The binder covered the exposed edge of a β-strand on an Asp23/Gls24 family envelope stress response protein from Actinomycetes, together with a neighbouring helix and several loops. All structures and binding effects described here came from computational prediction, with none measured in a laboratory.

Target sequence: MDAASQELTAARIAEIVSRVPGVAALDGGMFGEVATYLPHERILGVRLRDDGSVDVHVTAYRGVPLPQLAARIRRALAENVRIDVTIADIVEPG

Starting minibinder, 64 residues: GEVDVESDDEELKEEFEELLKEILKGVDPDNFSDEAIRRLEDHAEIFKEIAKERGAEFRLRIKL

Structure prediction before any mutation:
Amino acid sequence: MDAASQELTAARIAEIVSRVPGVAALDGGMFGEVATYLPHERILGVRLRDDGSVDVHVTAYRGVPLPQLAARIRRALAENVRIDVTIADIVEPG
Amino acid sequence: GEVDVESDDEELKEEFEELLKEILKGVDPDNFSDEAIRRLEDHAEIFKEIAKERGAEFRLRIKL
Repeated sequence: MDAASQELTAARIAEIVSRVPGVAALDGGMFGEVATYLPHERILGVRLRDDGSVDVHVTAYRGVPLPQLAARIRRALAENVRIDVTIADIVEPG
Repeated sequence: GEVDVESDDEELKEEFEELLKEILKGVDPDNFSDEAIRRLEDHAEIFKEIAKERGAEFRLRIKL
């Protein structure tokens, strides 16, 4: 998969996930280590694995049961591939 | 791991890691109960407040 295709796929996933109720943000980890790496930027919180699975890391708002949030994310992506969901941080709603 | 602690305060990290052993005792590492997750969230909030008071970072990472 070339860089342009990775950007379109990862950016689309990030956009969809960012709109899921209970998600505060895509989360790149403490050091930005979770990302899709592109020539001029990184798309944080999304990794596209070689086996076709997707790895998503988010900051969650406190209050939504985390298993429910993970299910919302998987449903929103509506993919036929394995989706790994990691809650990387939990914050209070503002 | 399925649950990881990230903190630049090694004492808080070690304390929470001991707490993890208790909370997850007898819990399937690939299928956390809602109660175990809620306990993790509640304790993580407490430790985040302690870390904040010390000028440190504390994050609980949970793979679901």

The target's edge strand, V85 to I90, paired with the binder's second strand. Beside it, target L66, P67 and A70 formed a nonpolar patch, while target M30 and the charged D27, R62 and D89 lay around the site. Each variant was compared with its parent, the best design up to that point. Mutations are always in the binder, and target residues are labelled as such.

## Variant 1: E6N, I37Y

E6, on the first strand, touched target M30 close to the like-charged target E33. I37, on the second helix, rested against target L66 and P67. Together, E6N and I37Y were predicted to be beneficial, and this variant became the parent. N6 kept the methionine contact without the charge, and Y37 lay against target P67. Reduced repulsion or a ring against proline could explain the gain, but the two were not separated.

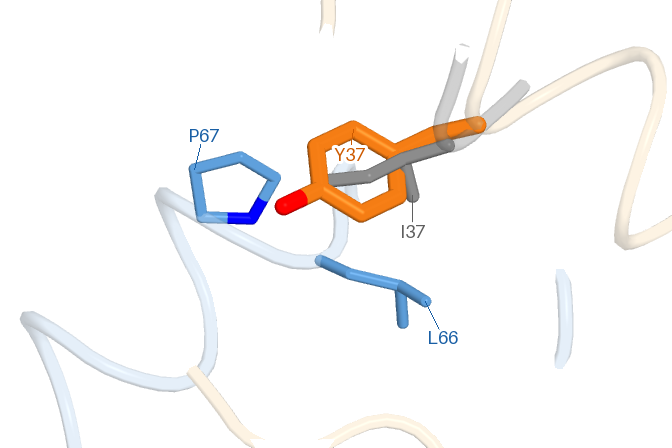
I37Y beside target L66 and P67, with the old side chain in gray, the new one in orange and target residues in blue. Only one of the repeated predictions is pictured each time, with dashes for its possible hydrogen bonds; the text counts only contacts that most of the models share.

## Variant 2: I62L, L64R

I62 made a backbone hydrogen bond with target I87. The terminal L64 sat against target L66 and A70, its backbone bonded to target R74 and V85. Predicted affinity fell sharply, and the parent was kept. The binder could not be placed reliably, so new contacts were unknown. A charged arginine would plausibly suit the nonpolar patch poorly.

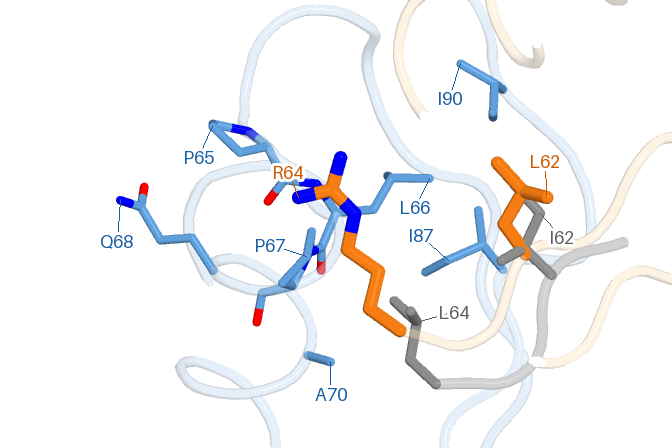
L64R and I62L laid onto the parent's pose, with target P65, L66, P67, Q68, A70, I87 and I90.

## Variant 3: N6E, F47Y, E57R

N6 and the loop residue E57 both touched target M30, with E57 also near the acidic target D89. F47, on the second helix, had no stable target contact. The combination was predicted to be neutral and was not adopted. E6 again approached target E33, while R57 hydrogen-bonded to the backbone of target M30. Restoring one repulsion may have offset removing another, or neither may have mattered much.

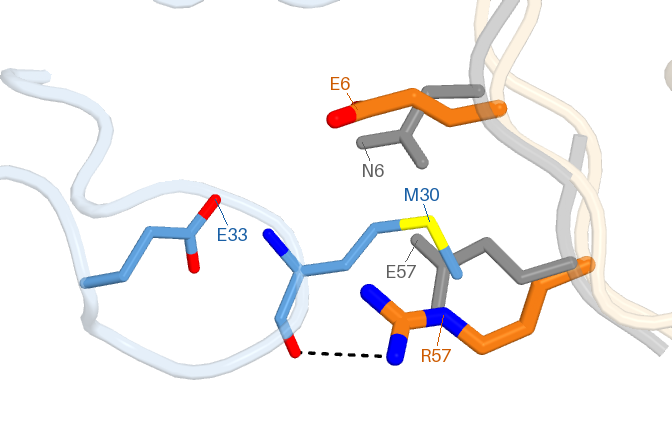
N6E and E57R with target M30 and E33.

## Variant 4: D8L, L60F

D8 contacted target M30 from a loop, and L60, on the second strand, only grazed target I87, A88 and D89. This variant came out behind in the prediction and was dropped. F60 reached target A88, D89 and I90, but neither L8 nor N6 held onto target M30. Those losses, or the difficulty of accommodating a ring, may have outweighed the added contact.

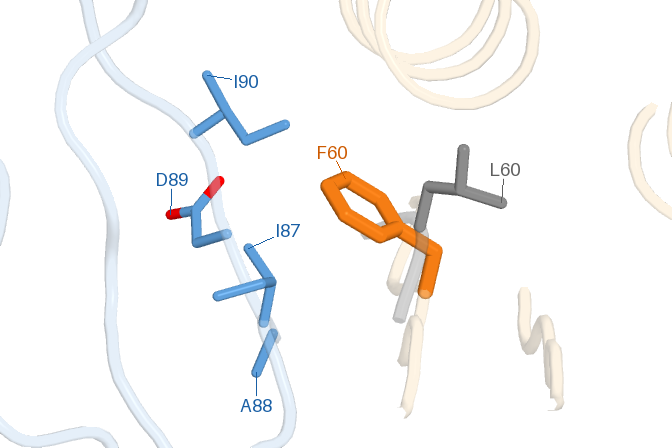
L60F with target I87, A88, D89 and I90.

## Variant 5: K48L, L64I

K48, on the second helix, formed a salt bridge with target D89, and L64 lay against target L66 and A70. The variant was expected to be a much weaker binder, so the parent stayed. L48 merely brushed the target, whereas I64 retained the leucine's contacts and added target I87. The lost salt bridge was the more visible explanation, although isoleucine's different branching may also have cost something.

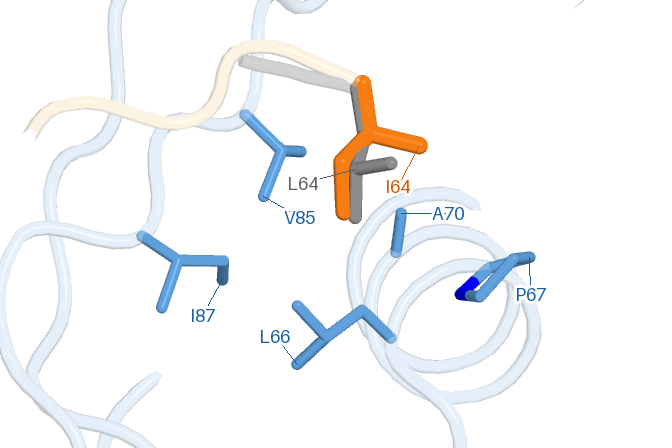
L64I among target L66, P67, A70, V85 and I87.

## Variant 6: N6E, Y37I, D42N

N6 touched target M30, Y37 touched target P67, and D42, on the second helix, made a salt bridge with target R62. Reverting the first two while neutralizing the third was predicted to diminish binding, and none was kept. E6 and I37 resumed their starting contacts, and N42 held the arginine by a hydrogen bond alone. Undoing the earlier gain could account for the result, leaving the cost of D42N uncertain.

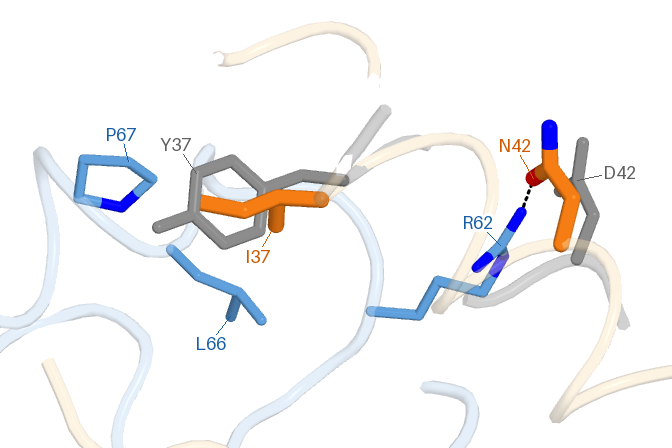
Y37I and D42N with target R62, L66 and P67.

## Variant 7: D42R, R59H

D42 paired with target R62. R59, on the second strand, formed salt bridges with target D27 and D89 and leaned on target M30. The mutations were predicted to be strongly deleterious and were discarded. R42 made no lasting contact, and H59 kept only the methionine contact and a hydrogen bond to target D89. Both changes probably spoiled charge complementarity: arginine repels arginine, and histidine is short and mostly uncharged.

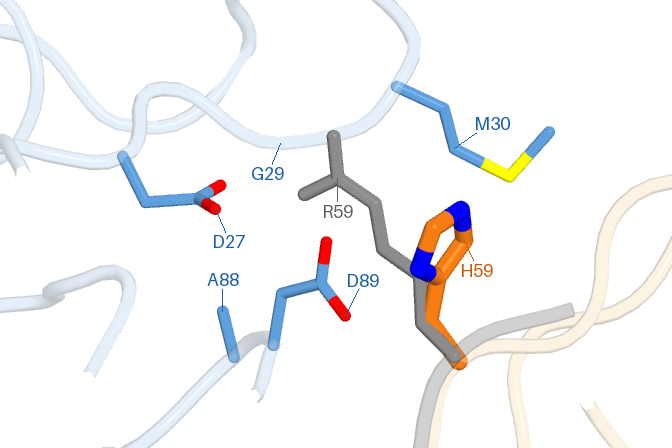
R59H with target D27, G29, M30, A88 and D89.

## Variant 8: L60F, R61W, L64Y

L60 skimmed the target's edge strand, R61 touched target A88, and L64 occupied the nonpolar patch. With aromatic residues at all three positions, the variant came out far behind in the prediction and was set aside. No trustworthy binding pose emerged, so contacts could not explain the result. Three bulky rings may have crowded the strand pairing.

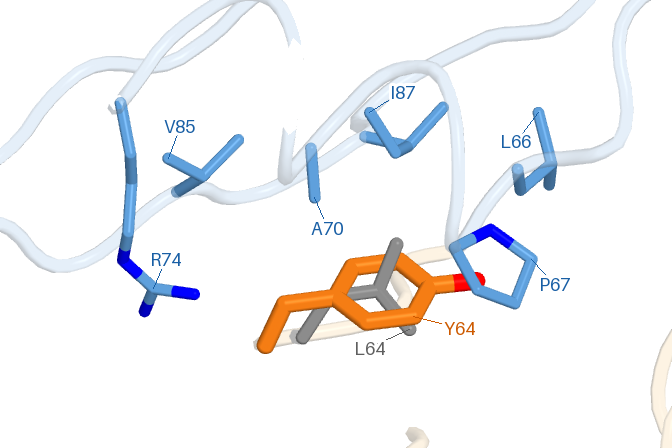
L64Y with target L66, P67, A70, R74, V85 and I87.

## Variant 9: D42N, R59P, L64Q

D42 and R59 supplied salt bridges, to target R62 and to target D27 and D89 respectively, while L64 met target L66 and A70. Predicted affinity dropped steeply, leaving the parent in place. The binder adopted a different pose, with N42 bonded to the backbone of target I90 and both P59 and Q64 disengaged. Proline tends to disrupt strands and glutamine is a polar substitute for leucine, so either could have unsettled the original arrangement.

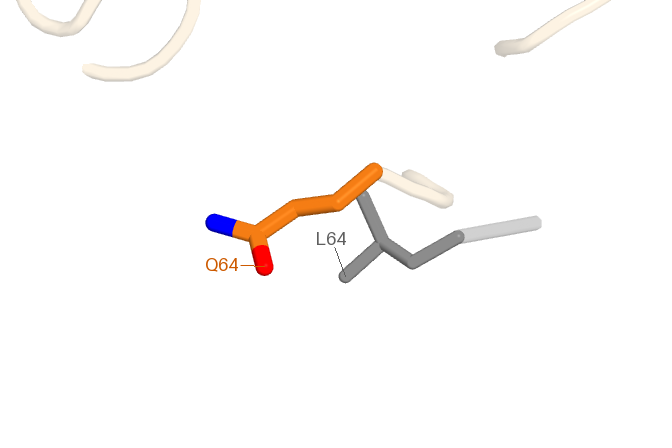
L64Q, with the parent laid onto the new pose and no target residue near enough to draw.

## Variant 10: Y37E, E45Y, R59E

Y37 touched target P67, the helical E45 paired with target R62 near target E92, and R59 bridged target D27 and D89. These mutations were predicted to diminish binding greatly and were not retained. E37 found target P65 and L66, but Y45 had no stable partner, and E59 sat near the acidic target D27 and E33. Turning attraction into repulsion at position 59 was a likely contributor, alongside the salt bridge lost at 45.

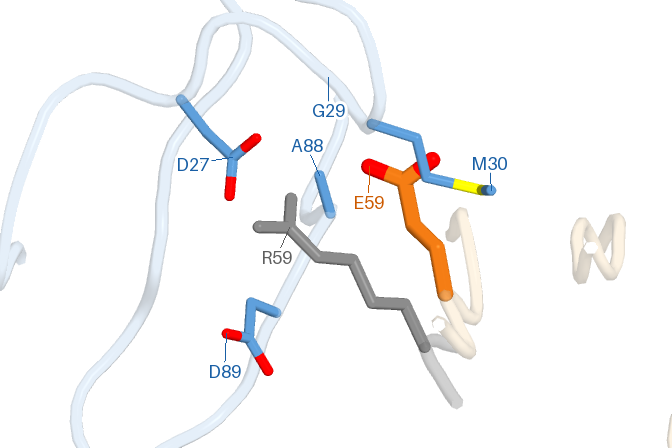
R59E with target D27, G29, M30, A88 and D89.

## Variant 11: S7Y, R61M, I62Y

S7, on the first strand, lay at the fringe of target M30. R61 touched target A88, and I62 paired with the backbone of target I87. The prediction placed this variant far behind the parent, which was retained. Y7 and M61 behaved much like their predecessors, and Y62 added contacts with target L66, I87 and I90, although K63 lost touch with target D84. The contacts did not explain so large a decline.

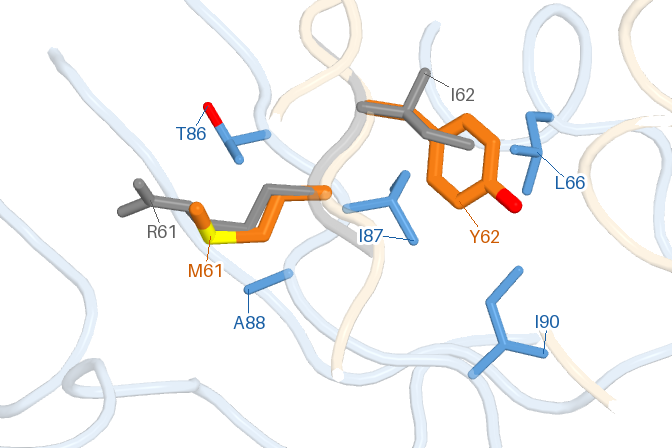
I62Y and R61M with target L66, T86, I87, A88 and I90.

## Variant 12: Y37W, R38D, R59W

Y37 rested on target P67, its neighbour R38 scarcely reached target R62, and R59 engaged target D27 and D89. The result was expected to be a weaker binder and was not carried forward. W37 covered target L66 and P67, and D38 gained a salt bridge to target R62 as E45 lost its own. W59 touched only target M30. The new contacts apparently could not make up for the missing charge pairs.

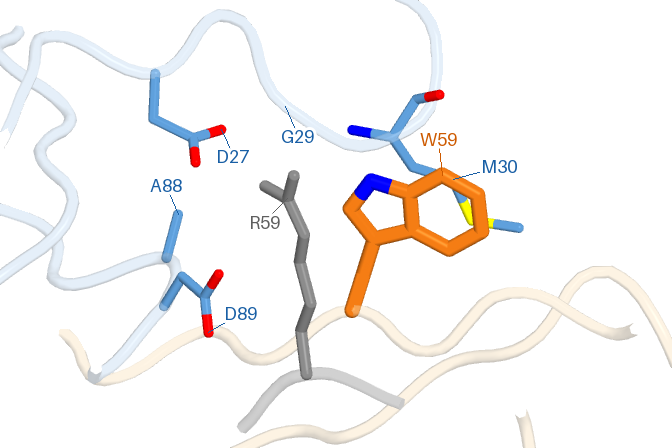
R59W with target D27, G29, M30, A88 and D89.

## Variant 13: N6E, L20R, K48R

N6 contacted target M30 and K48 paired with target D89, while L20, on the first helix, had no regular target contact. Predicted affinity fell, and the parent stood. R48 preserved the salt bridge and added a hydrogen bond to the backbone of target I90. E6 returned near target E33, a change tolerated in variant 3. R20 remained off the interface and may have disturbed the binder's own fold, though the contacts could not establish this.

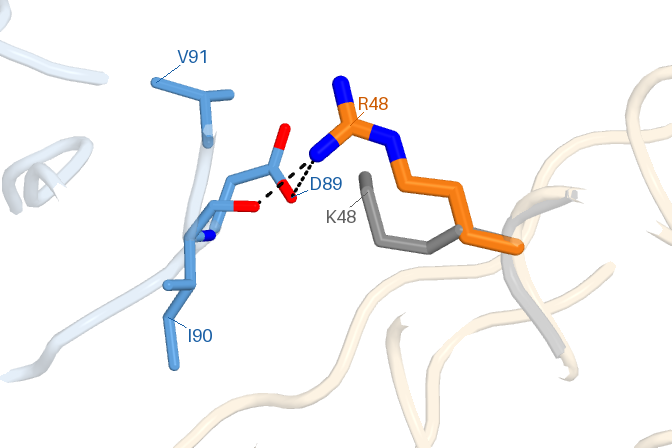
K48R with target D89, I90 and V91.

## Variant 14: E41L, I62L, K63Y

E41, on the second helix, formed a salt bridge with target R62 while lying against target L66 and I90. I62 bonded to the backbone of target I87, and K63 touched target D84. The set was predicted to boost binding and became the new parent.

L41 kept the glutamate's neighbours without the salt bridge. L62 retained the backbone bond and added side-chain contact with target L66 and I87, Y63 lay on target T86, and Y37 now reached target L66 too. Fuller nonpolar burial was the likely reason, though no single mutation could be credited. The presence of I62L here also pointed toward L64R as the trouble in variant 2.

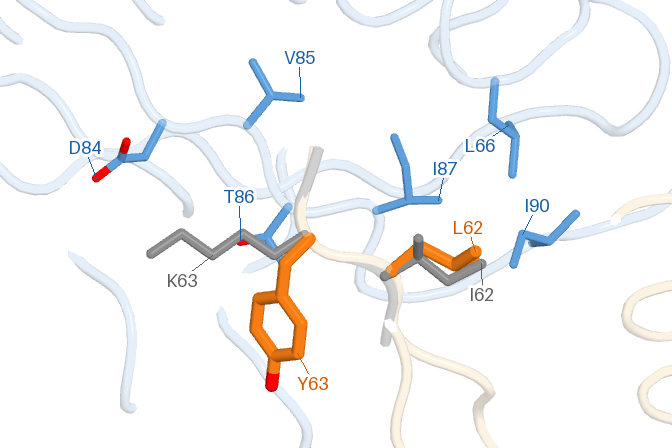
I62L and K63Y with target L66, D84, V85, T86, I87 and I90.

## Variant 15: L41E, L62Q, Y63H

L41 and L62 both contacted target L66, and Y63 covered target T86. More polar residues at these positions were predicted to be highly deleterious, so the parent remained. The pose changed: E41 and H63 had no consistent partners, and Q62 only brushed target R49. Since glutamate at 41 had been compatible with the original pose, the strand mutations were the likelier cause, perhaps by putting a polar group into the nonpolar cluster.

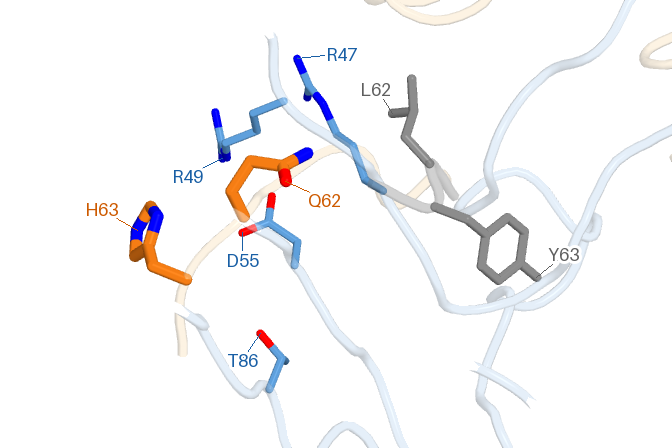
L62Q and Y63H, with the parent laid onto the new pose, near target R47, R49, D55 and T86.

## Variant 16: F58M, L60M, L64I

The strand residues F58 and L60 made only glancing contact with the target's edge strand, while L64 touched target L66 and A70. This variant came out behind in the prediction and was dropped. The methionines engaged the target little or not at all. I64 reproduced the leucine's contacts, but L62 lost target L66. Subtly altered packing may have been responsible, and both variants containing L64I had now fallen behind, though neither isolated it.

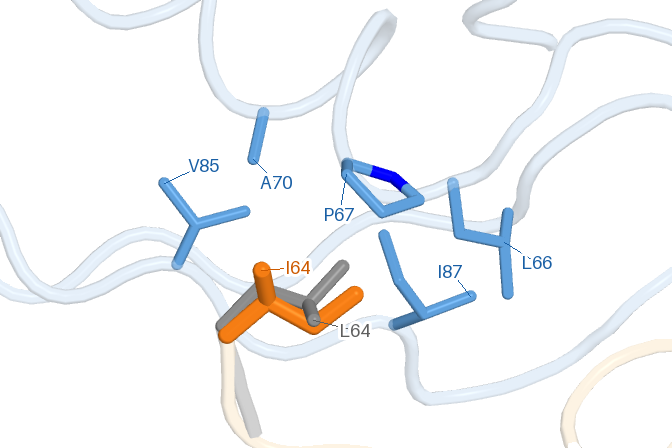
L64I beside target L66, P67, A70, V85 and I87.

## Variant 17: R59K, L62T

R59 bridged target D27 and D89, and L62 nestled against target L66 and I87. A large fall in predicted affinity followed, and neither mutation was kept. The pose was too uncertain to assign contacts. Lysine keeps the charge but lacks arginine's broad hydrogen-bonding group, and threonine is smaller and more polar than leucine, so either might have contributed.

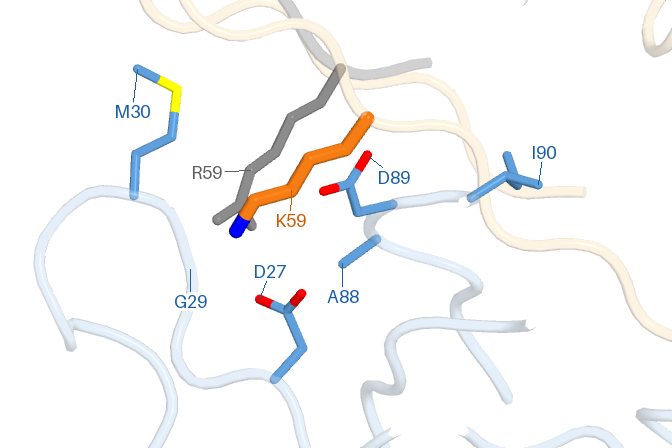
R59K laid onto the parent's pose, with target D27, G29, M30, A88, D89 and I90.

## The final design and the target's preferences

Variant 14 was the best overall. It carried E6N, I37Y, E41L, I62L and K63Y, had a confidently modelled interface, and was expected to be a much stronger binder than the starting design.

Final sequence: GEVDVNSDDEELKEEFEELLKEILKGVDPDNFSDEAYRRLLDHAEIFKEIAKERGAEFRLRLYL

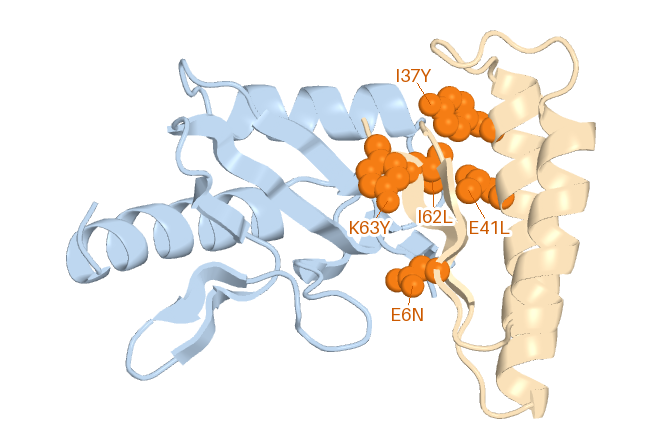
The final complex, with the target in pale blue, the binder in pale orange and side chains that differ from the start as orange spheres.

Because mutations always came in groups, preferences at single positions remained inferences. The predictions favored a binder strand paired through positions 62 and 64 with the backbone of target I87 and V85. Around it they favored nonpolar cover: leucines at 41, 62 and 64 surrounding target L66, and tyrosines at 37 and 63 over target P67 and T86. Beyond that cluster they favored complementary charges, with R59 between target D27 and D89, K48 beside target D89 and D42 beside target R62, plus a neutral N6 against target M30.

The predictions disfavored every combination that replaced R59 or L64, even with close relatives, as well as those that removed the native charge at 42 or 48, put rings at 60 or 62, or made 62 polar. Extra contacts alone were a poor guide, and the best predicted binding came from moderately sized nonpolar side chains at the centre with matched charges around them.